Designing a minibinder against a DUF1214 domain-containing protein

The target is a DUF1214 domain-containing protein from Burkholderiales, and its sequence here may cover just one domain: MYETLRRQDQPRQLGGGWALPVAVRSHWGDDHLTRARVARNLIGALGIEEAMYPTAEVDADGRPLHGSQAYELRFPPGGLPRVGAFWSLTMYRRSDCLFVDNPLRRYSIGDRTPGLRPGPGGELVLRLQAQDPGPGHHWLPAPAGEPFYVVLRLYQPQEEHLQFRYAYPPLHRLG

The starting design is a minibinder of 75 residues: SSEFRELKAEIGKLSVQLEISFFQNARNLSPDEIKEVLNIFDDFKEKLADAETPEELYELVKEFIEKLIEFARRQ

Predicted complex (target, then binder):
Amino acid sequence: MYETLRRQDQPRQLGGGWALPVAVRSHWGDDHLTRARVARNLIGALGIEEAMYPTAEVDADGRPLHGSQAYELRFPPGGLPRVGAFWSLTMYRRSDCLFVDNPLRRYSIGDRTPGLRPGPGGELVLRLQAQDPGPGHHWLPAPAGEPFYVVLRLYQPQEEHLQFRYAYPPLHRLG
Amino acid sequence: SSEFRELKAEIGKLSVQLEISFFQNARNLSPDEIKEVLNIFDDFKEKLADAETPEELYELVKEFIEKLIEFARRQ
């Protein structure tokens, strides 16, 4: 089991445009951070499997996510991630993997974000876009005019996630 | 400079890959411990995005590694 997980050289597809990324070891060959090699060795010493990081680079139609568009990520009633600790959705600029400057200084949104709550029908809808969508929306700012990707960070994921039975909602392009 | 921006982007890519590997390989962390390590990564990524000089970058990386080592030693 452990060796099998450490030998995943390709992203595992989860459906809905989501995939589990390849483990970091394949990218340490050209290292500009001497201390990053130390941190990699520490990861091996700390153990495994307390989190999953499903990642989306495309929308529901397989088109690359781009900050010139607006998107919804819609969790149906009772369809929030199944976690023992907490979850968050994190926004990254695709070109450099950095946080995106925005008026809210918001780089993640999740079950620990103040005021995040399902709407009247029980759905939780997250809006991903560069422009402020206005009041009443749960906004995760995207980079204006640039490609992006998001990571759904799951801490203490439960069996539905671990057994790949959870239906990850796709990102739906608006307009 | 373009060399600085490229170095910063490479560190950005490495930090995301490190975070993924760390949390996908971690075990027996309490929710409070998960929050602590997540804050270490997120604080670094915020400061990294704002860094404007190589000196700032080196100090940020040093602080980040030291915090991770300190956390690991308490485990």

The target's binding site is built mostly from strands and loops. It offers aromatic and aliphatic side chains, including Tyr53, Phe86, Tyr92, Leu98, Phe99, Tyr107 and Tyr155, among charged ones such as Glu50, Asp96, Asp101, Arg105, Arg112 and Arg153. The binder meets this surface with its first two helices and the loop between them. Nothing here rests on measurement, as every structure and effect is predicted. Each round alters the best design so far, called the reference, which at first is the starting design.

Binder Ala49, in the second helix, only grazes the target's Phe99. Is A49S good or bad for binding? It is predicted to be neither, and the reference is unchanged. The serine forms a hydrogen bond to the backbone of Phe99, but this may do little more than repay the cost of taking both partners away from water.

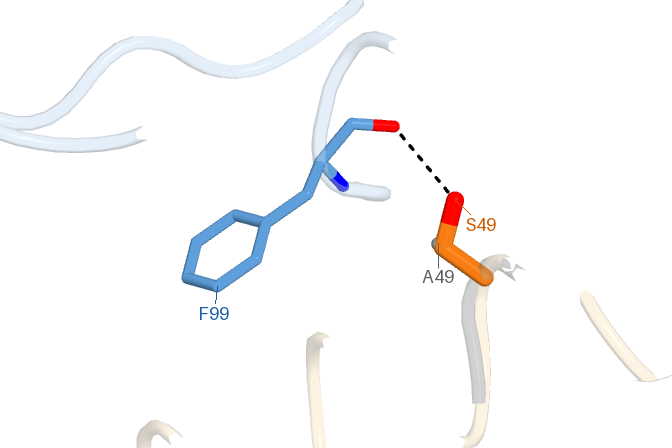
A49S beside target Phe99, with the old binder laid onto the new pose, the old side chain in gray, the new one in orange and the target in blue. Here and below, any dashes link polar atoms that lie close in one sampled model; a bond that most other predictions lack is treated as absent in the text.

In the first helix, binder Ala9 rests against the target's Asp96. Does A9N make the binder stickier? No, it is predicted to be far less sticky, and the substitution is dropped. The variant cannot be placed on the target with confidence, so there are no contacts to explain the loss. One possibility is that asparagine is too large for this spot.

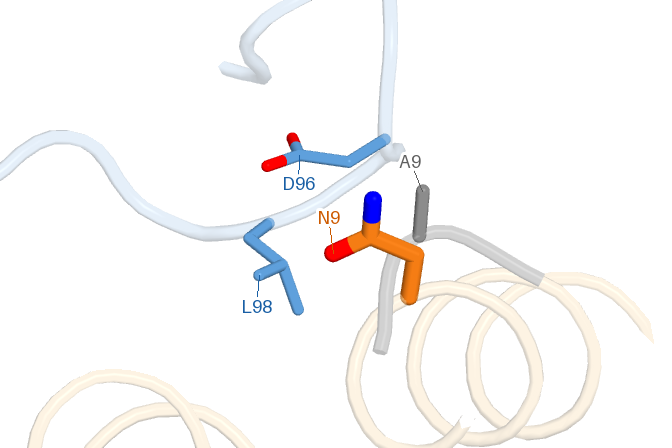
A9N with target Asp96 and Leu98.

Binder Leu18, also in the first helix, makes no lasting contact with the target. Suppose L18V were introduced: what would happen to binding? Probably very little, according to the prediction, so leucine stays. Valine does not engage the target either, which may be why a shorter, β-branched side chain makes so little difference.

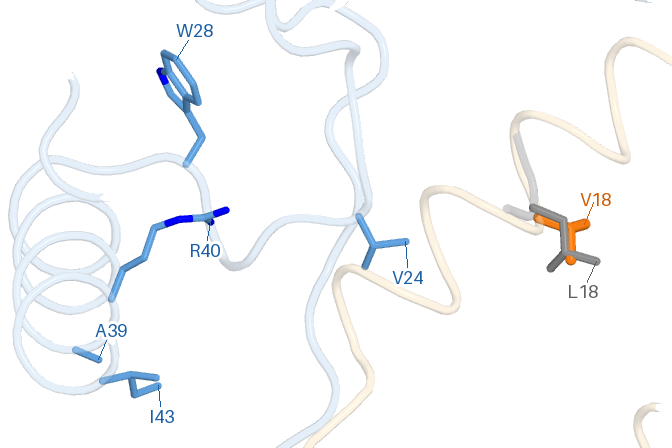
L18V with target Val24, Trp28, Ala39, Arg40 and Ile43.

A turn further along, binder Ser21 brushes the target's Val24. Is it true or false that the S21A variant and the reference bind about equally? True, as computed, and serine is retained. Alanine has no consistent contact with the target, suggesting that the serine hydroxyl and its faint touch contribute little.

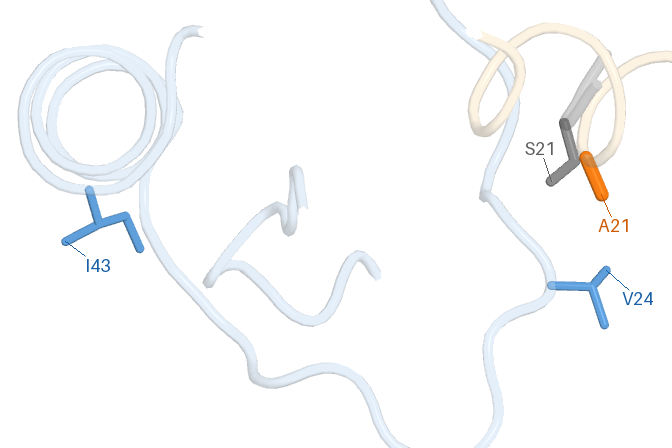
S21A with target Val24 and Ile43.

Binder Lys35, in the second helix, lies against the target's Phe86. If you tried K35Y, what outcome would you anticipate? The prediction is an improvement, and this variant becomes the reference. Tyrosine contacts both Phe86 and the target's Arg112. A ring probably suits these flat neighbors better than a flexible lysine, and it removes a positive charge near the arginine. The pose also shifts, separating binder Ile20 from target Pro21 and binder Phe23 from target Ala51, so the effect may not be purely local.

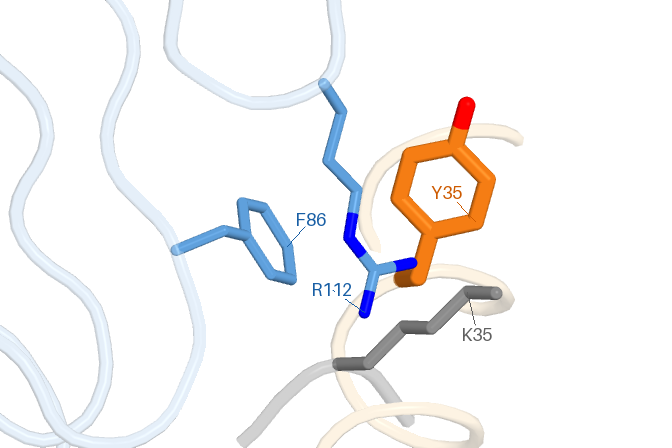
K35Y with target Phe86 and Arg112.

Next door, binder Ile34 nestles among the target's Phe86, Tyr155 and Gln156. Is I34E good or bad for binding? Bad, by a wide predicted margin, so isoleucine stays. Glutamate still reaches Phe86 and Gln156, but it loses Tyr155 and the pose moves. The likely trouble is a carboxylate in a largely aromatic patch, where it gives up water without gaining a salt bridge.

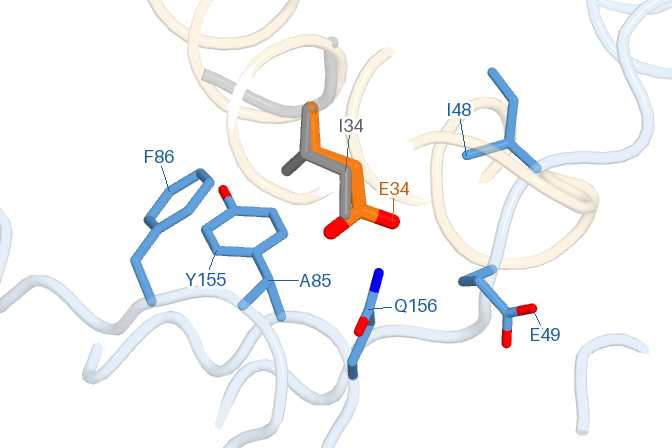
I34E, with the old binder laid onto the new pose, among target residues including Phe86, Tyr155 and Gln156.

Further along the second helix, binder Asp50 forms a salt bridge with the target's Arg105. Does D50Y make the binder stickier? Yes, it is modelled as stickier, and D50Y joins K35Y in the reference. Tyrosine hydrogen-bonds to the target's Asp101 and Tyr107 and leans on Asp101. Elsewhere, binder Gln24 gains contact with target Ala51, and binder Arg27 with target Glu50. The ring's reach and surface seem to be worth more than the old ion pair, though the distant contacts may share the credit.

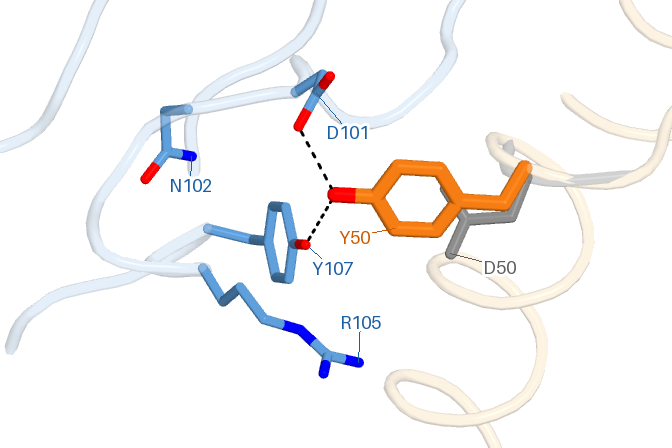
D50Y with target Asp101, Asn102, Arg105 and Tyr107.

In the binder's first helix, Val16 touches target Tyr92 and Phe23 touches target Tyr155, while Leu38 in the second meets target Phe86, Arg153 and Tyr155. Suppose V16I+F23M+L38M were introduced: what would happen to binding? It is predicted to improve, and all three substitutions enter the reference. Each new side chain keeps its predecessor's partners, and binder Glu19 gains a hydrogen bond to target Tyr155. Flexible methionines and a slightly larger isoleucine may fit the aromatic surface more closely, but no single substitution can be credited.

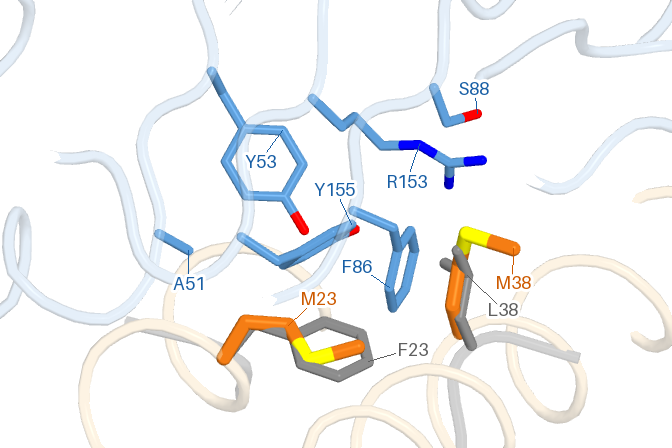
L38M and F23M with target residues including Tyr53, Phe86, Arg153 and Tyr155.

Binder Ala9 still sits against the target's Asp96. Is it true or false that the A9S variant and the reference bind about equally? True, the two are predicted to be about level, and alanine remains. Serine preserves the contact and adds a hydrogen bond to the Asp96 backbone, with no evident benefit. Since this small polar residue is tolerated, asparagine's problem is more plausibly size or shape than polarity.

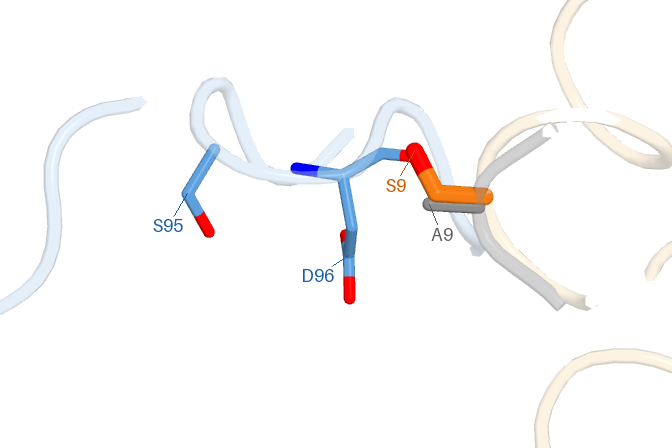
A9S with target Ser95 and Asp96.

In the current reference, binder Ala49 rests on the target's Phe99. If you tried A49L, what would you anticipate? Essentially no change is predicted, and the substitution is not kept. Leucine holds on to Phe99 and also reaches the target's Asp101. With alanine, serine and leucine all faring alike in their rounds, this looks like a permissive position where extra contact earns little.

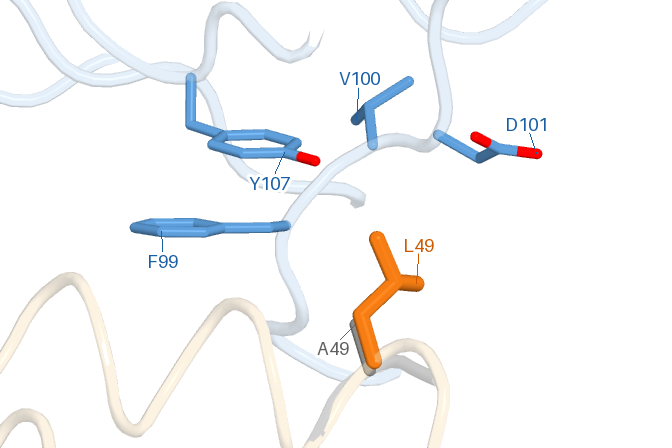
A49L with target Phe99, Val100, Asp101 and Tyr107.

Binder Leu18 remains without a regular partner on the target. Is L18M good or bad for binding? Neither, by the prediction, so the reference stands. Methionine is longer and more flexible but finds no stable contact. Together with the valine result, this suggests that the position contributes little directly to the interface.

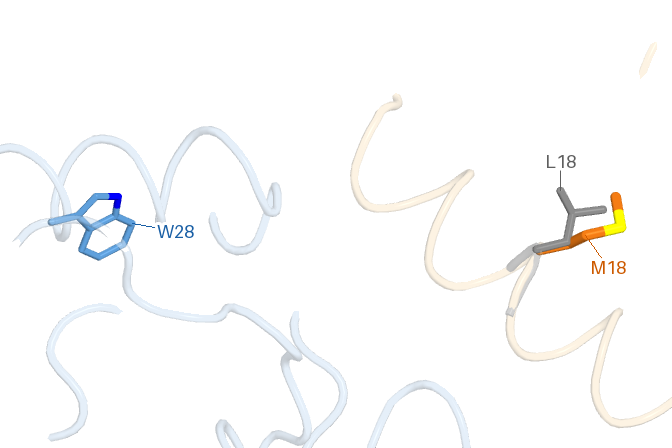
L18M with target Trp28.

Binder Arg27, in the loop between the first two helices, lies alongside the target's Glu50. Does R27K make the binder stickier? No, it is computed to be about equally sticky, and arginine stays. Lysine keeps the contact and forms a salt bridge with Glu50, while binder Glu19 loses its hydrogen bond to target Tyr53. The gain and loss may cancel, or both may simply be small.

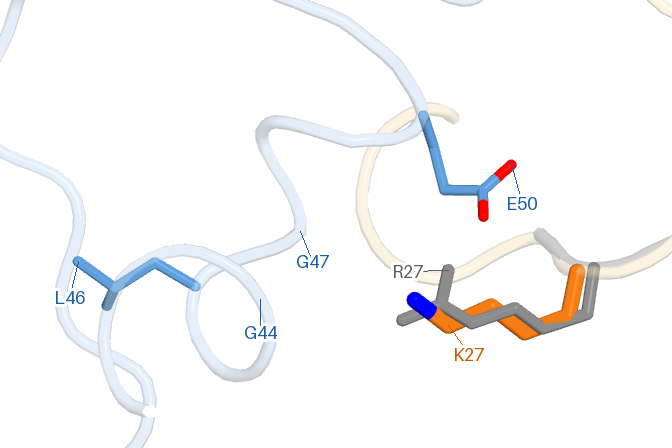
R27K with target Gly44, Leu46, Gly47 and Glu50.

Binder Glu19, in the first helix, presses against target Tyr53, hydrogen-bonds to it and to target Tyr155, and forms a salt bridge with target Arg153. Suppose E19W were introduced: what would happen to binding? It is expected to weaken greatly, and the variant is discarded. Tryptophan hydrogen-bonds to Tyr53 and touches Tyr155, but the salt bridge is gone and the pose shifts. Binder Met23 picks up target Glu50, while binder Ala9, Lys13 and Ile16 part from target Asp96, Cys97 and Tyr92, respectively. The bulky, neutral ring probably both breaks a polar network and pries away part of the first helix.

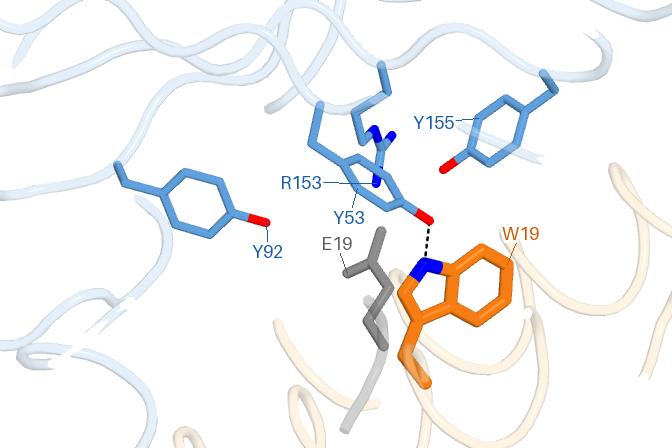
E19W with target Tyr53, Tyr92, Arg153 and Tyr155.

Binder Phe44 belongs to the second helix and has no persistent contact with the target. Is it true or false that the F44L variant and the reference bind about equally? True in the prediction, and phenylalanine is retained. Leucine also stays clear of the target, and presumably serves well enough as a hydrophobic stand-in within the binder.

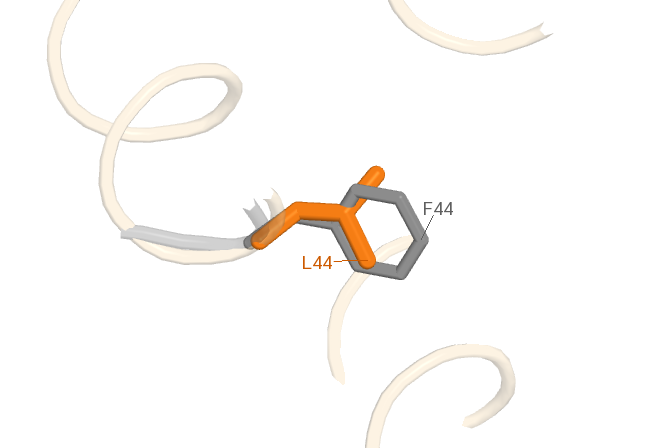
F44L, with no target residue close enough to be drawn.

Back in the first helix, binder Ala9 has target Asp96 as its partner. If you tried A9G, what outcome would you anticipate? Predicted binding is essentially unchanged, so alanine stays. Glycine only skims the target's Asp96 and Leu98. The alanine methyl thus appears dispensable, and smallness is the feature shared by the residues tolerated here.

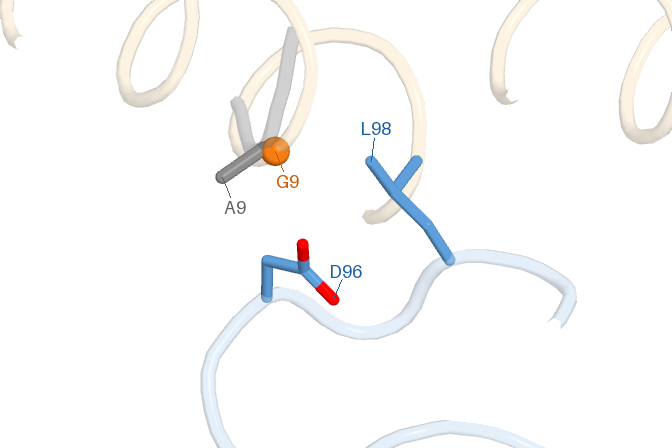
A9G with target Asp96 and Leu98.

Binder Leu29, in the connecting loop, hydrogen-bonds through its backbone to the target's Gln156. Is L29K good or bad for binding? The computed effect is neither, and the reference keeps leucine. Lysine makes the same bond, which probably explains why so different a side chain is accepted: the interaction belongs to the main chain.

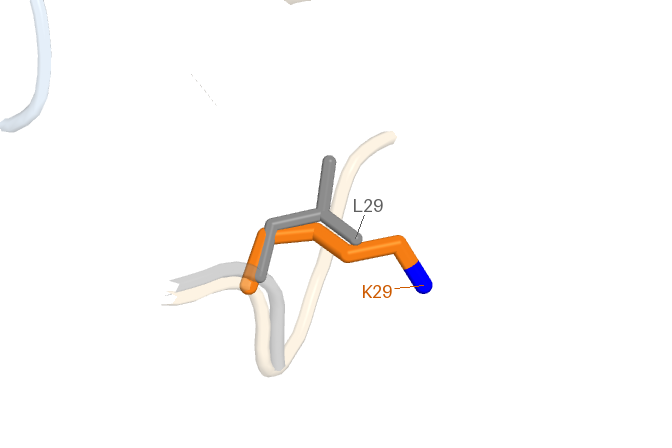
L29K, with no target residue near enough to appear.

Binder Tyr35 lies against the target's Phe86 and Arg112. Does Y35F make the binder stickier? No, it is predicted to be about as sticky as before, and tyrosine remains. Phenylalanine keeps both partners without a hydroxyl, so the earlier gain over lysine probably comes from the ring, the removal of charge, or both.

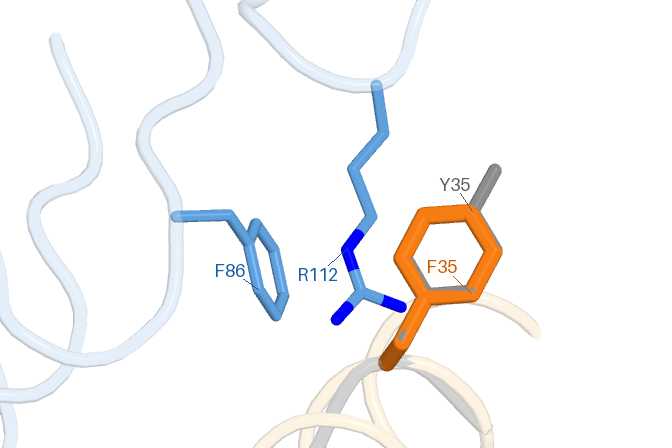
Y35F with target Phe86 and Arg112.

The best design overall carries V16I+F23M+K35Y+L38M+D50Y. It is predicted to bind far better than the starting design, and its interface is modelled with confidence. Its sequence is: SSEFRELKAEIGKLSIQLEISFMQNARNLSPDEIYEVMNIFDDFKEKLAYAETPEELYELVKEFIEKLIEFARRQ

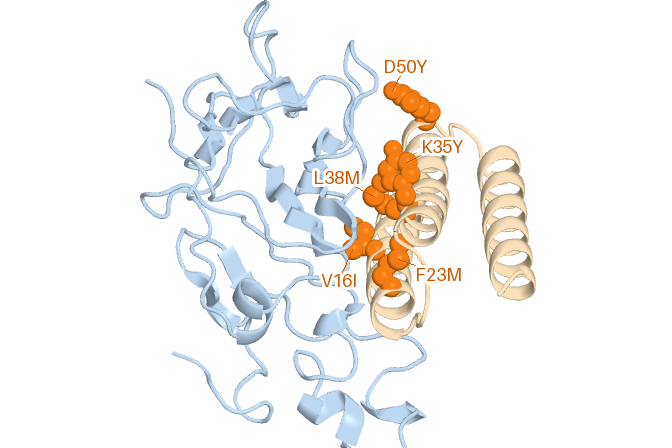
The whole final complex, with the target in pale blue, the binder in pale orange and the side chains that differ from the start as orange spheres.

For this target, the predictions favor a binder that covers target Phe86 and Tyr155 with hydrophobic side chains. That means isoleucine at binder position 34 and an aromatic ring, tyrosine or phenylalanine, at 35. Binder Met23 and Met38 on the same patch, with Ile16 against target Tyr92, are favored as a set. Polar pairing is favored too, with binder Glu19 engaging target Tyr53, Arg153 and Tyr155, and binder Tyr50 reaching target Asp101 and Tyr107. Binder position 9 fares best when small, as alanine, serine or glycine.

Binder positions 18, 21, 27, 29, 44 and 49 accept the substitutions tried without predicted gain, even where a new hydrogen bond or salt bridge appears. What the predictions argue against is placing a negative charge at binder position 34, trading Glu19 for a bulky neutral ring, or enlarging position 9 to asparagine.